Fitting a minibinder to enhancer of rudimentary homolog

How do you cover a protein surface that mixes oily side chains, exposed backbone and charged groups? Aromatic rings favor close packing, while polar groups give up their water most readily when offered a well-placed partner. That is the problem posed by this largely β-strand site on enhancer of rudimentary homolog, here paired with an 84-residue minibinder. All the structures and effects below are computational predictions of the interface, and none is a measurement.

Target sequence: MSHTILLVQPTKRPEGRTYTDYESVNGCMEGVCKLYEEHWKRMNPNSPSITYNISQLCDFIDDVADLSCFVYQADTQTYQPYNKDWIKEKIDMLLC

Starting binder: ENLNLEGKKPKYIFENRKEDETHYLLIFKDGDNYIVQEAKIKEGPSKGKTPKAEGAKELYKLDKESLKELFEKYKDYELVKEEQ

A model of the two together, with the target as the first chain:
């Protein structure tokens, strides 16, 4: 089990920072996708369905002020930090 | 001695964002004491490079008084997570 912690700061305002636990890296990456889907719905409230590609998701991630995660590593028994670039790469590998 | 973080979630996370690196303190409650993990990551595109925590991955245990001293030492870090 790779307990994964996601830190999100949507804008430069630290008050908006959130912390979310996941049971796995895949769950965390799905959580990042859901963040974009929620953002997309707010920007497109009259659209009956949501469609997007990986490029749009990556642009969203680039615009988030702070996005990082910490993955528990059983081999070292510690948490490993990862940044936006890693998160984008992991999502691309898992979804595309 | 052989500290580990299995099954533990951080009570506090502190962050100090620098131009090229971000530094973290992860702090876990361990009974009446605390376990601290220091970590860092390079910012920006980095091909296959993640921080190796060989020497830097050593966990250390602090009592409550030592934790207060740690908070003073790292006063410039931003608290990004606090349990509760």

Each mutant carries one or two substitutions and is compared with the parent, meaning the best design so far.

1. Q: Does G to D at position 44 improve complementarity with the target? A: No, predicted binding is essentially unchanged, and the parent stays. G44 lies in a binder loop and only grazes the target's N83 and D85. The aspartate finds no lasting partner, so its charge seems to matter little out here.

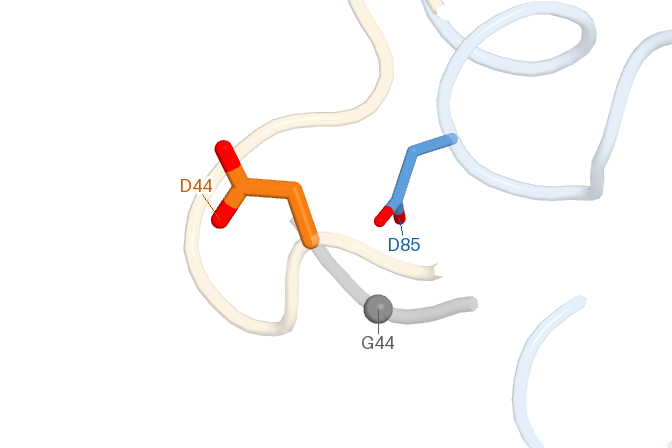
G to D at position 44 near target D85, with the old side chain in gray, the new one in orange and target residues in blue. Here and below, any dashes link polar atoms that lie close in one sampled model; the text counts only contacts that most of the models share.

2. Q: Would skipping R to K at position 17, paired with K to R at position 40, mean missing a better binder? A: No, the mutant is predicted to bind about the same, and it is set aside. Both substitutions keep a positive charge. In the binder's first strand, K17 preserves the salt bridge to target D66, while in the third, R40 loses a faint touch on target P81. Binder E15 also loses its salt bridge to the target's own R17, at no evident net cost.

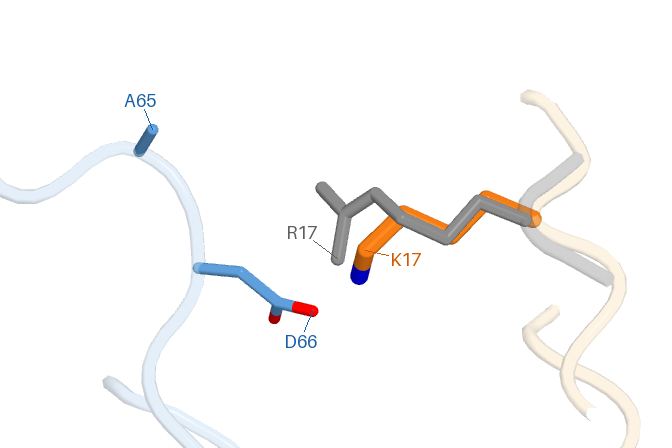
R to K at binder position 17, with target A65 and D66.

3. Q: What should we expect from I to E at position 13 together with V to K at position 80? A: Much weaker predicted binding, so the parent stands. In the parent's strands, I13 rests against target Y19 and F70, and V80 against target R17. The mutant has no reliable docked arrangement at all. Putting an acid against aromatic rings and a lysine beside an arginine could each be costly, but the pair cannot tell us which matters more.

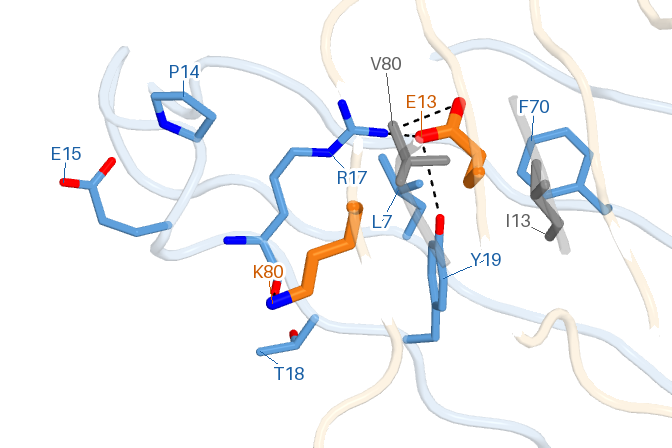
I to E at position 13 and V to K at position 80, with target residues including L7, R17, Y19 and F70.

4. Q: What is the effect of I to L at position 13 plus L to F at position 26? A: Negative, by prediction, and neither is kept. L13 still meets target F70 but loses Y19. F26, in the second strand, contacts target F70 and Y79 just as leucine does. New packing on target W86 and P81 elsewhere does not compensate. Both positions remain hydrophobic, which suggests that shape matters too, though either substitution could be responsible.

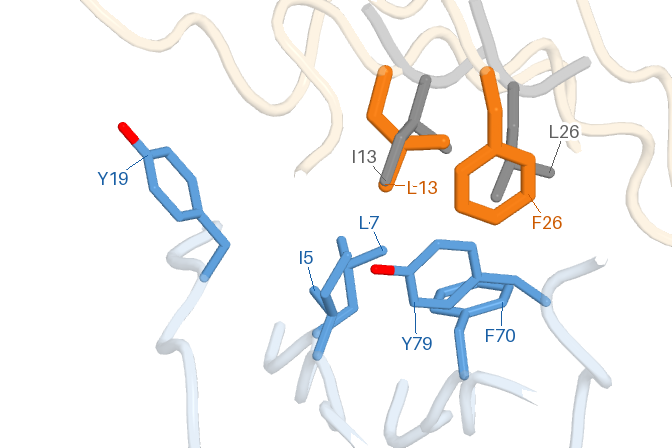
L to F at position 26 and I to L at position 13, with target I5, L7, Y19, F70 and Y79.

5. Q: Quick question: do Y to K at position 24 and L to Y at position 59 help? A: No, computed binding stays about level, and the parent remains. Y24, in the second strand, packs against target F70 and P81. Lysine instead lays its carbon chain along L7 and F70, salt-bridges to D66 and hydrogen-bonds to S68. Binder R17 meanwhile trades its D66 salt bridge for a hydrogen bond to the target's A65 backbone. Y59 touches target T78 as leucine does, and the whole rearrangement looks like an even exchange.

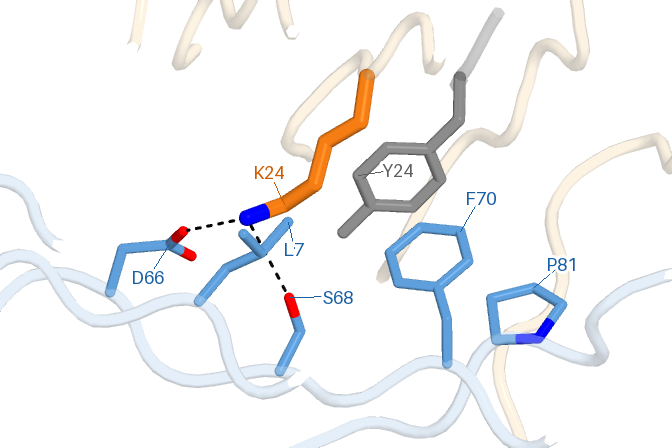
Y to K at position 24, with target L7, D66, S68, F70 and P81.

6. Q: Does Q to V at position 37 give a better fit? A: No, predicted binding worsens, and glutamine stays. From the third strand, Q37 lies against target T78 and Y79 and hydrogen-bonds to the Y79 backbone. Valine only brushes Y79, and the binder shifts on the target. A short, branched side chain probably lacks the reach this spot needs.

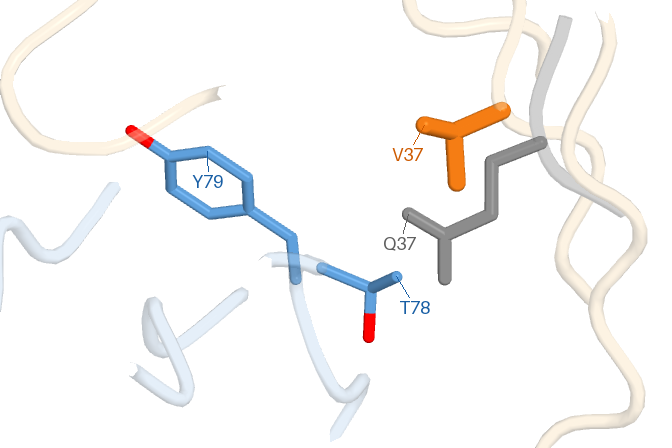
Q to V at position 37, with target T78 and Y79.

7. Q: Would leaving out K to N at position 8 cost us a better binder? A: No, drop it, as modelled binding declines. This loop residue hydrogen-bonds to target Y79 through its backbone, and asparagine does the same. Nearby, binder N4 loses its packing against target Q77. The loop may be subtly disturbed, but the contacts at position 8 do not explain the decline.

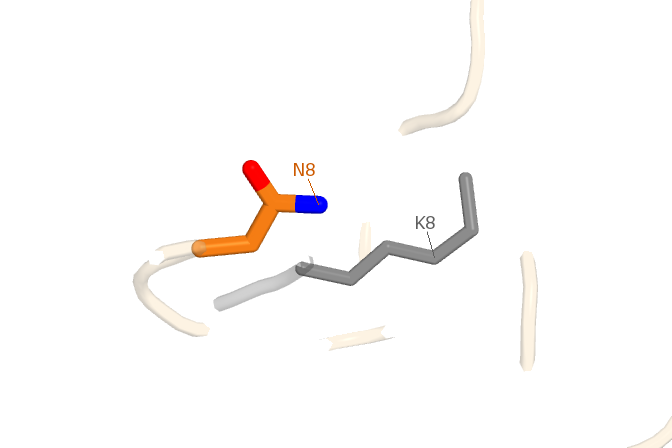
K to N at position 8, with no target residue close enough to be drawn.

8. Q: What would R to K at position 17 do on its own? A: Probably nothing, according to the prediction, so arginine stays. The salt bridge to target D66 survives. Binder E6 adds a hydrogen bond to target Y72 and binder A53 touches Q80, without a net benefit. As in mutant 2, either positive side chain appears adequate.

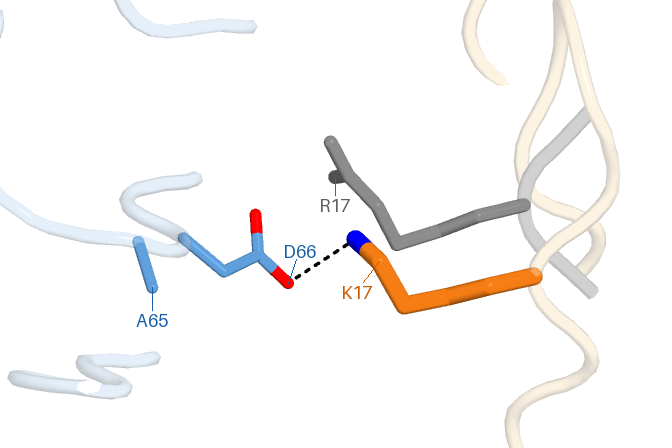
R to K at binder position 17, beside target A65 and D66.

9. Q: What is the verdict on N to S at position 4? A: Positive, in the model, and this mutant becomes the parent. N4, in the binder's opening loop, simply packs against target Q77. Serine keeps that contact and adds a hydrogen bond, plausibly because its short hydroxyl side chain is better placed to pair with the glutamine. Elsewhere, binder A53 gains contact with target P81, and binder E15 loses its salt bridge to target R17.

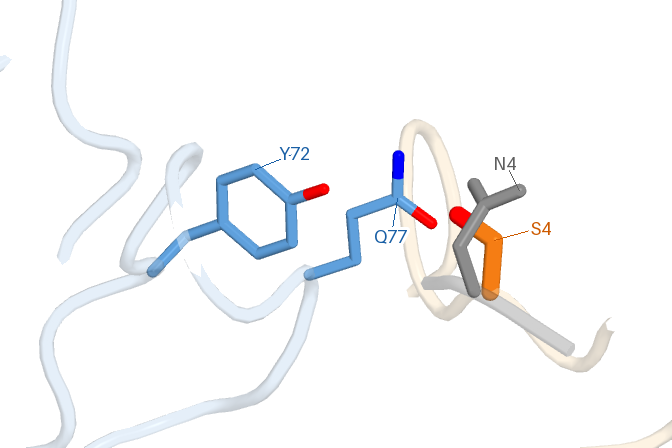
N to S at position 4, with target Y72 and Q77.

10. Q: Does Y to L at position 24 make the binder hold on better? A: No, it is predicted to bind worse and is not kept. Leucine retains target F70 but loses P81, and binder L26 and I41 lose contact with target Y79 and Y82, respectively. Lysine also gives up P81 in mutant 5, but it gains polar partners. The position may therefore want a long side chain with a polar tip, which leucine cannot supply.

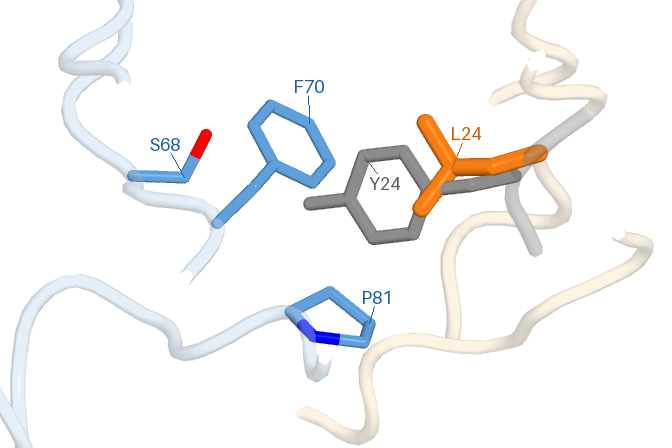
Y to L at position 24, with target S68, F70 and P81.

11. Q: Does K to T at position 8 improve the match to the target? A: No, computed binding worsens, so lysine remains. The backbone hydrogen bond to target Y79 again survives. However, binder S4 loses its packing on target Q77, L5 loses its backbone pairing with that residue, and I13 loses F70. Both replacements at position 8 loosen contact with Q77, suggesting that lysine indirectly helps position the loop.

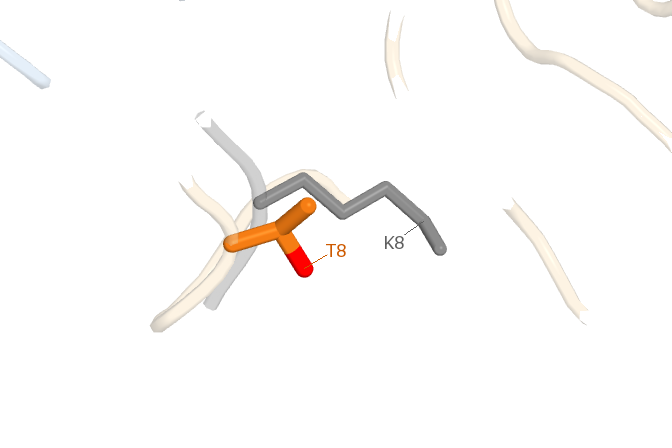
K to T at position 8, with no target residue near enough to show.

12. Q: Would passing over V to I at position 80 mean missing an improvement? A: No, predicted binding is about the same, and valine stays. In the fifth strand, isoleucine keeps valine's contact with target R17 and also reaches L7. There seems to be room for another carbon, but little reward for it.

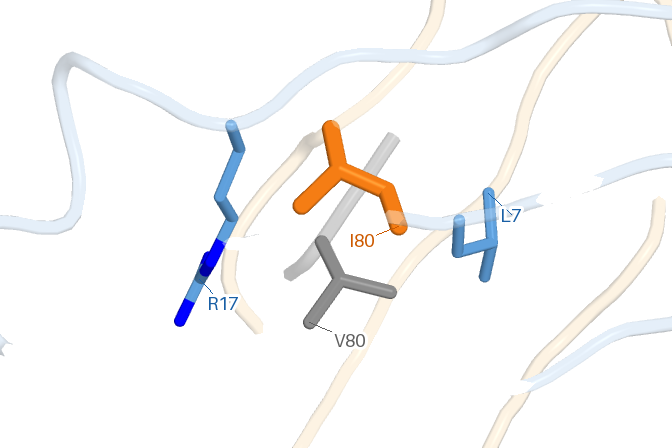
V to I at position 80, with target L7 and R17.

13. Q: What should P to L at position 10, combined with Q to E at position 37, do to binding? A: Strengthen it, the prediction says, and both pass into the new parent. Loop residue L10 contacts target I5 and Y19, as proline does. E37 still lies on target Y79 but gives up T78 and the hydrogen bond to the Y79 backbone. The binder shifts: its E15 regains the salt bridge to target R17, and its E6 touches Q77 and bonds to Y72 by side chain instead of backbone. Binder K8 loses its bond to Y79. The gain may come from this resettling, and neither substitution can claim it alone.

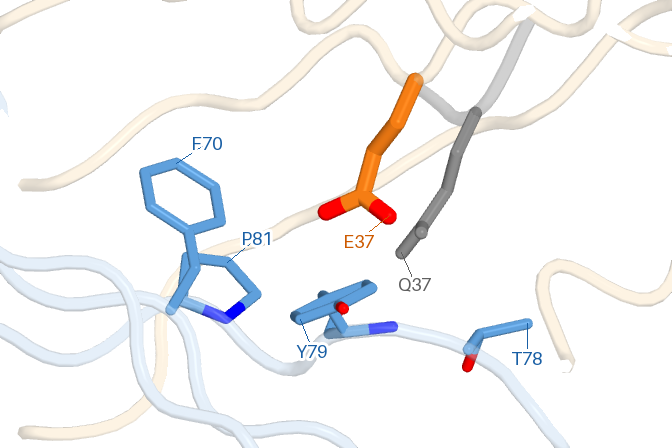
Q to E at position 37, with target F70, T78, Y79 and P81.

14. Q: How does E to K at position 54 affect binding? A: Neutral, as modelled, and the parent is unchanged. This loop glutamate packs against target Y82, and lysine touches both Y82 and Q80. Neither forms a salt bridge, which may be why reversing the charge matters so little.

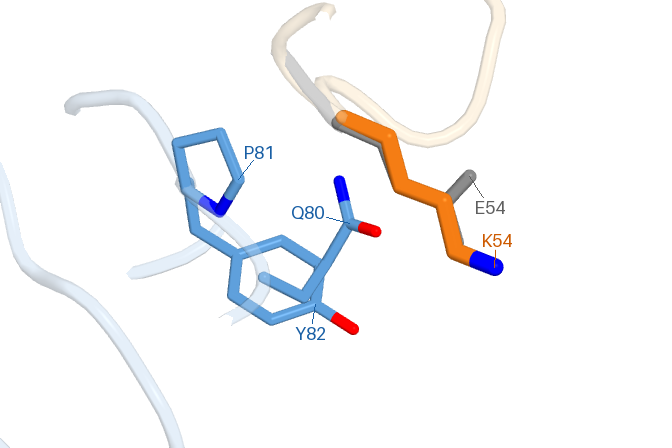
E to K at position 54, with target Q80, P81 and Y82.

15. Q: Quickly, do R to F at position 17 and E to D at position 37 improve binding? A: No, predicted binding falls, and both are discarded. The parent's R17 hydrogen-bonds to the target's A65 backbone and packs against A65 and D66. Phenylalanine cannot make that bond and only grazes the target's R17. The shorter D37 bonds to the target's Y79 backbone but no longer packs against that residue, and the binder moves. Either loss could contribute.

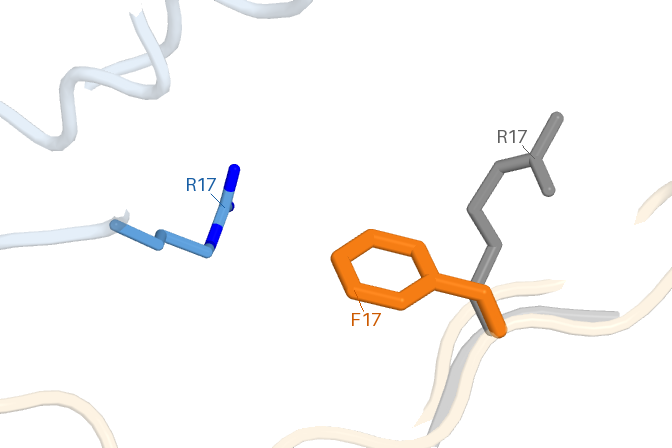
R to F at binder position 17 near target R17, with the old binder overlaid on the new pose.

16. Q: Do E to V at position 37 and I to L at position 41 improve complementarity? A: No, predicted binding is far worse, and the parent holds. These third-strand residues cover a lot of the target: E37 meets Y79, while I41 meets F70, P81, Y82 and N83. The mutant yields no trustworthy pose. Valine at 37 is already unfavorable in mutant 6, and moving the branch point at 41 may add to the trouble, though that substitution is not tested alone.

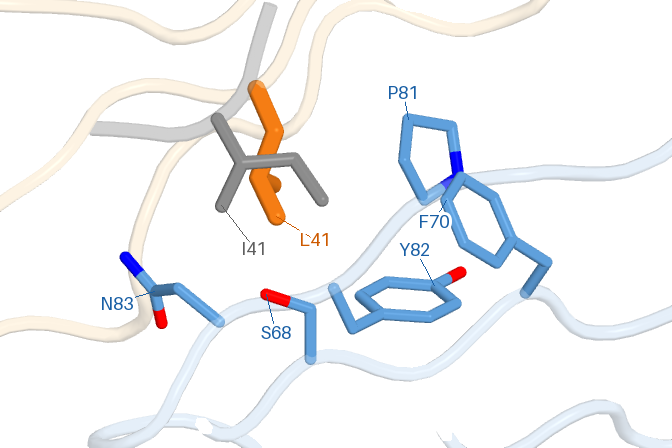
I to L at position 41, with target S68, F70, P81, Y82 and N83.

17. Q: Would dropping E to I at position 83 mean missing a better binder? A: Yes, keep it: it is predicted to bind better and becomes the parent. E83, in the fifth strand, has no stable contact with the target. Isoleucine packs against target Y19, joining binder L10, I13 and K81 around that tyrosine. Covering more of the ring with a hydrophobic side chain is the likely benefit, even as binder Y24 loses some packing on target S68.

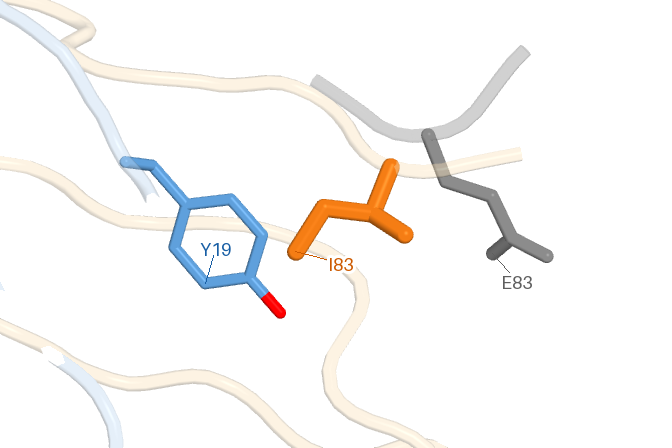
E to I at position 83, with target Y19.

Mutant 17 is the best design overall, and it is predicted to bind far better than the start, with a confidently modelled interface. It carries N to S at position 4, P to L at position 10, Q to E at position 37 and E to I at position 83.

Final binder: ENLSLEGKKLKYIFENRKEDETHYLLIFKDGDNYIVEEAKIKEGPSKGKTPKAEGAKELYKLDKESLKELFEKYKDYELVKEIQ

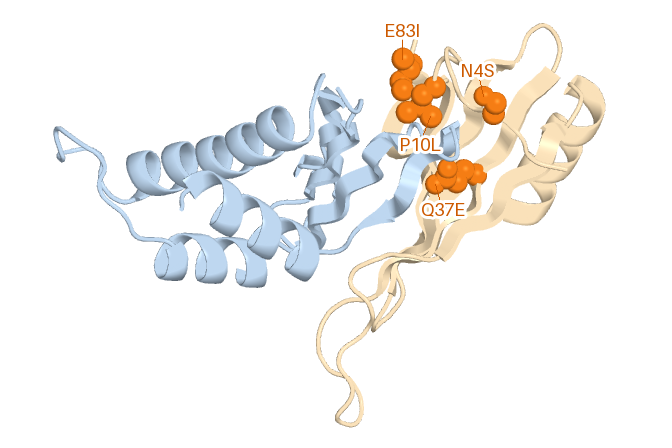
The final complex, with the target in pale blue, the binder in pale orange and the side chains that differ from the start as orange spheres.

So what does this target want? The predictions favor hydrophobic cover for its aromatic residues. Binder L10, I13 and I83 gather around target Y19; Y24, L26, A39 and I41 meet F70; and L5, F28 and E37 lie against Y79.

Around that packing, they favor polar groups of the right length. Serine at binder position 4 pairs with target Q77, and lysine at 8 seems to support the same loop. Position 17 takes arginine or lysine near target D66. Position 24 suits a long side chain with a polar tip, and the final tyrosine hydrogen-bonds to target D66 and S68. Position 37 appears to need the reach of glutamine or glutamate.

The predictions argue against leucine at 24, valine at 37, and asparagine or threonine at 8. Paired substitutions also warn, less specifically, against charges at 13 and 80, an aromatic ring at 17, and reshaping the hydrophobic side chains at 13, 26 and 41. Changing the charge at loop position 44 or 54 is expected to do little.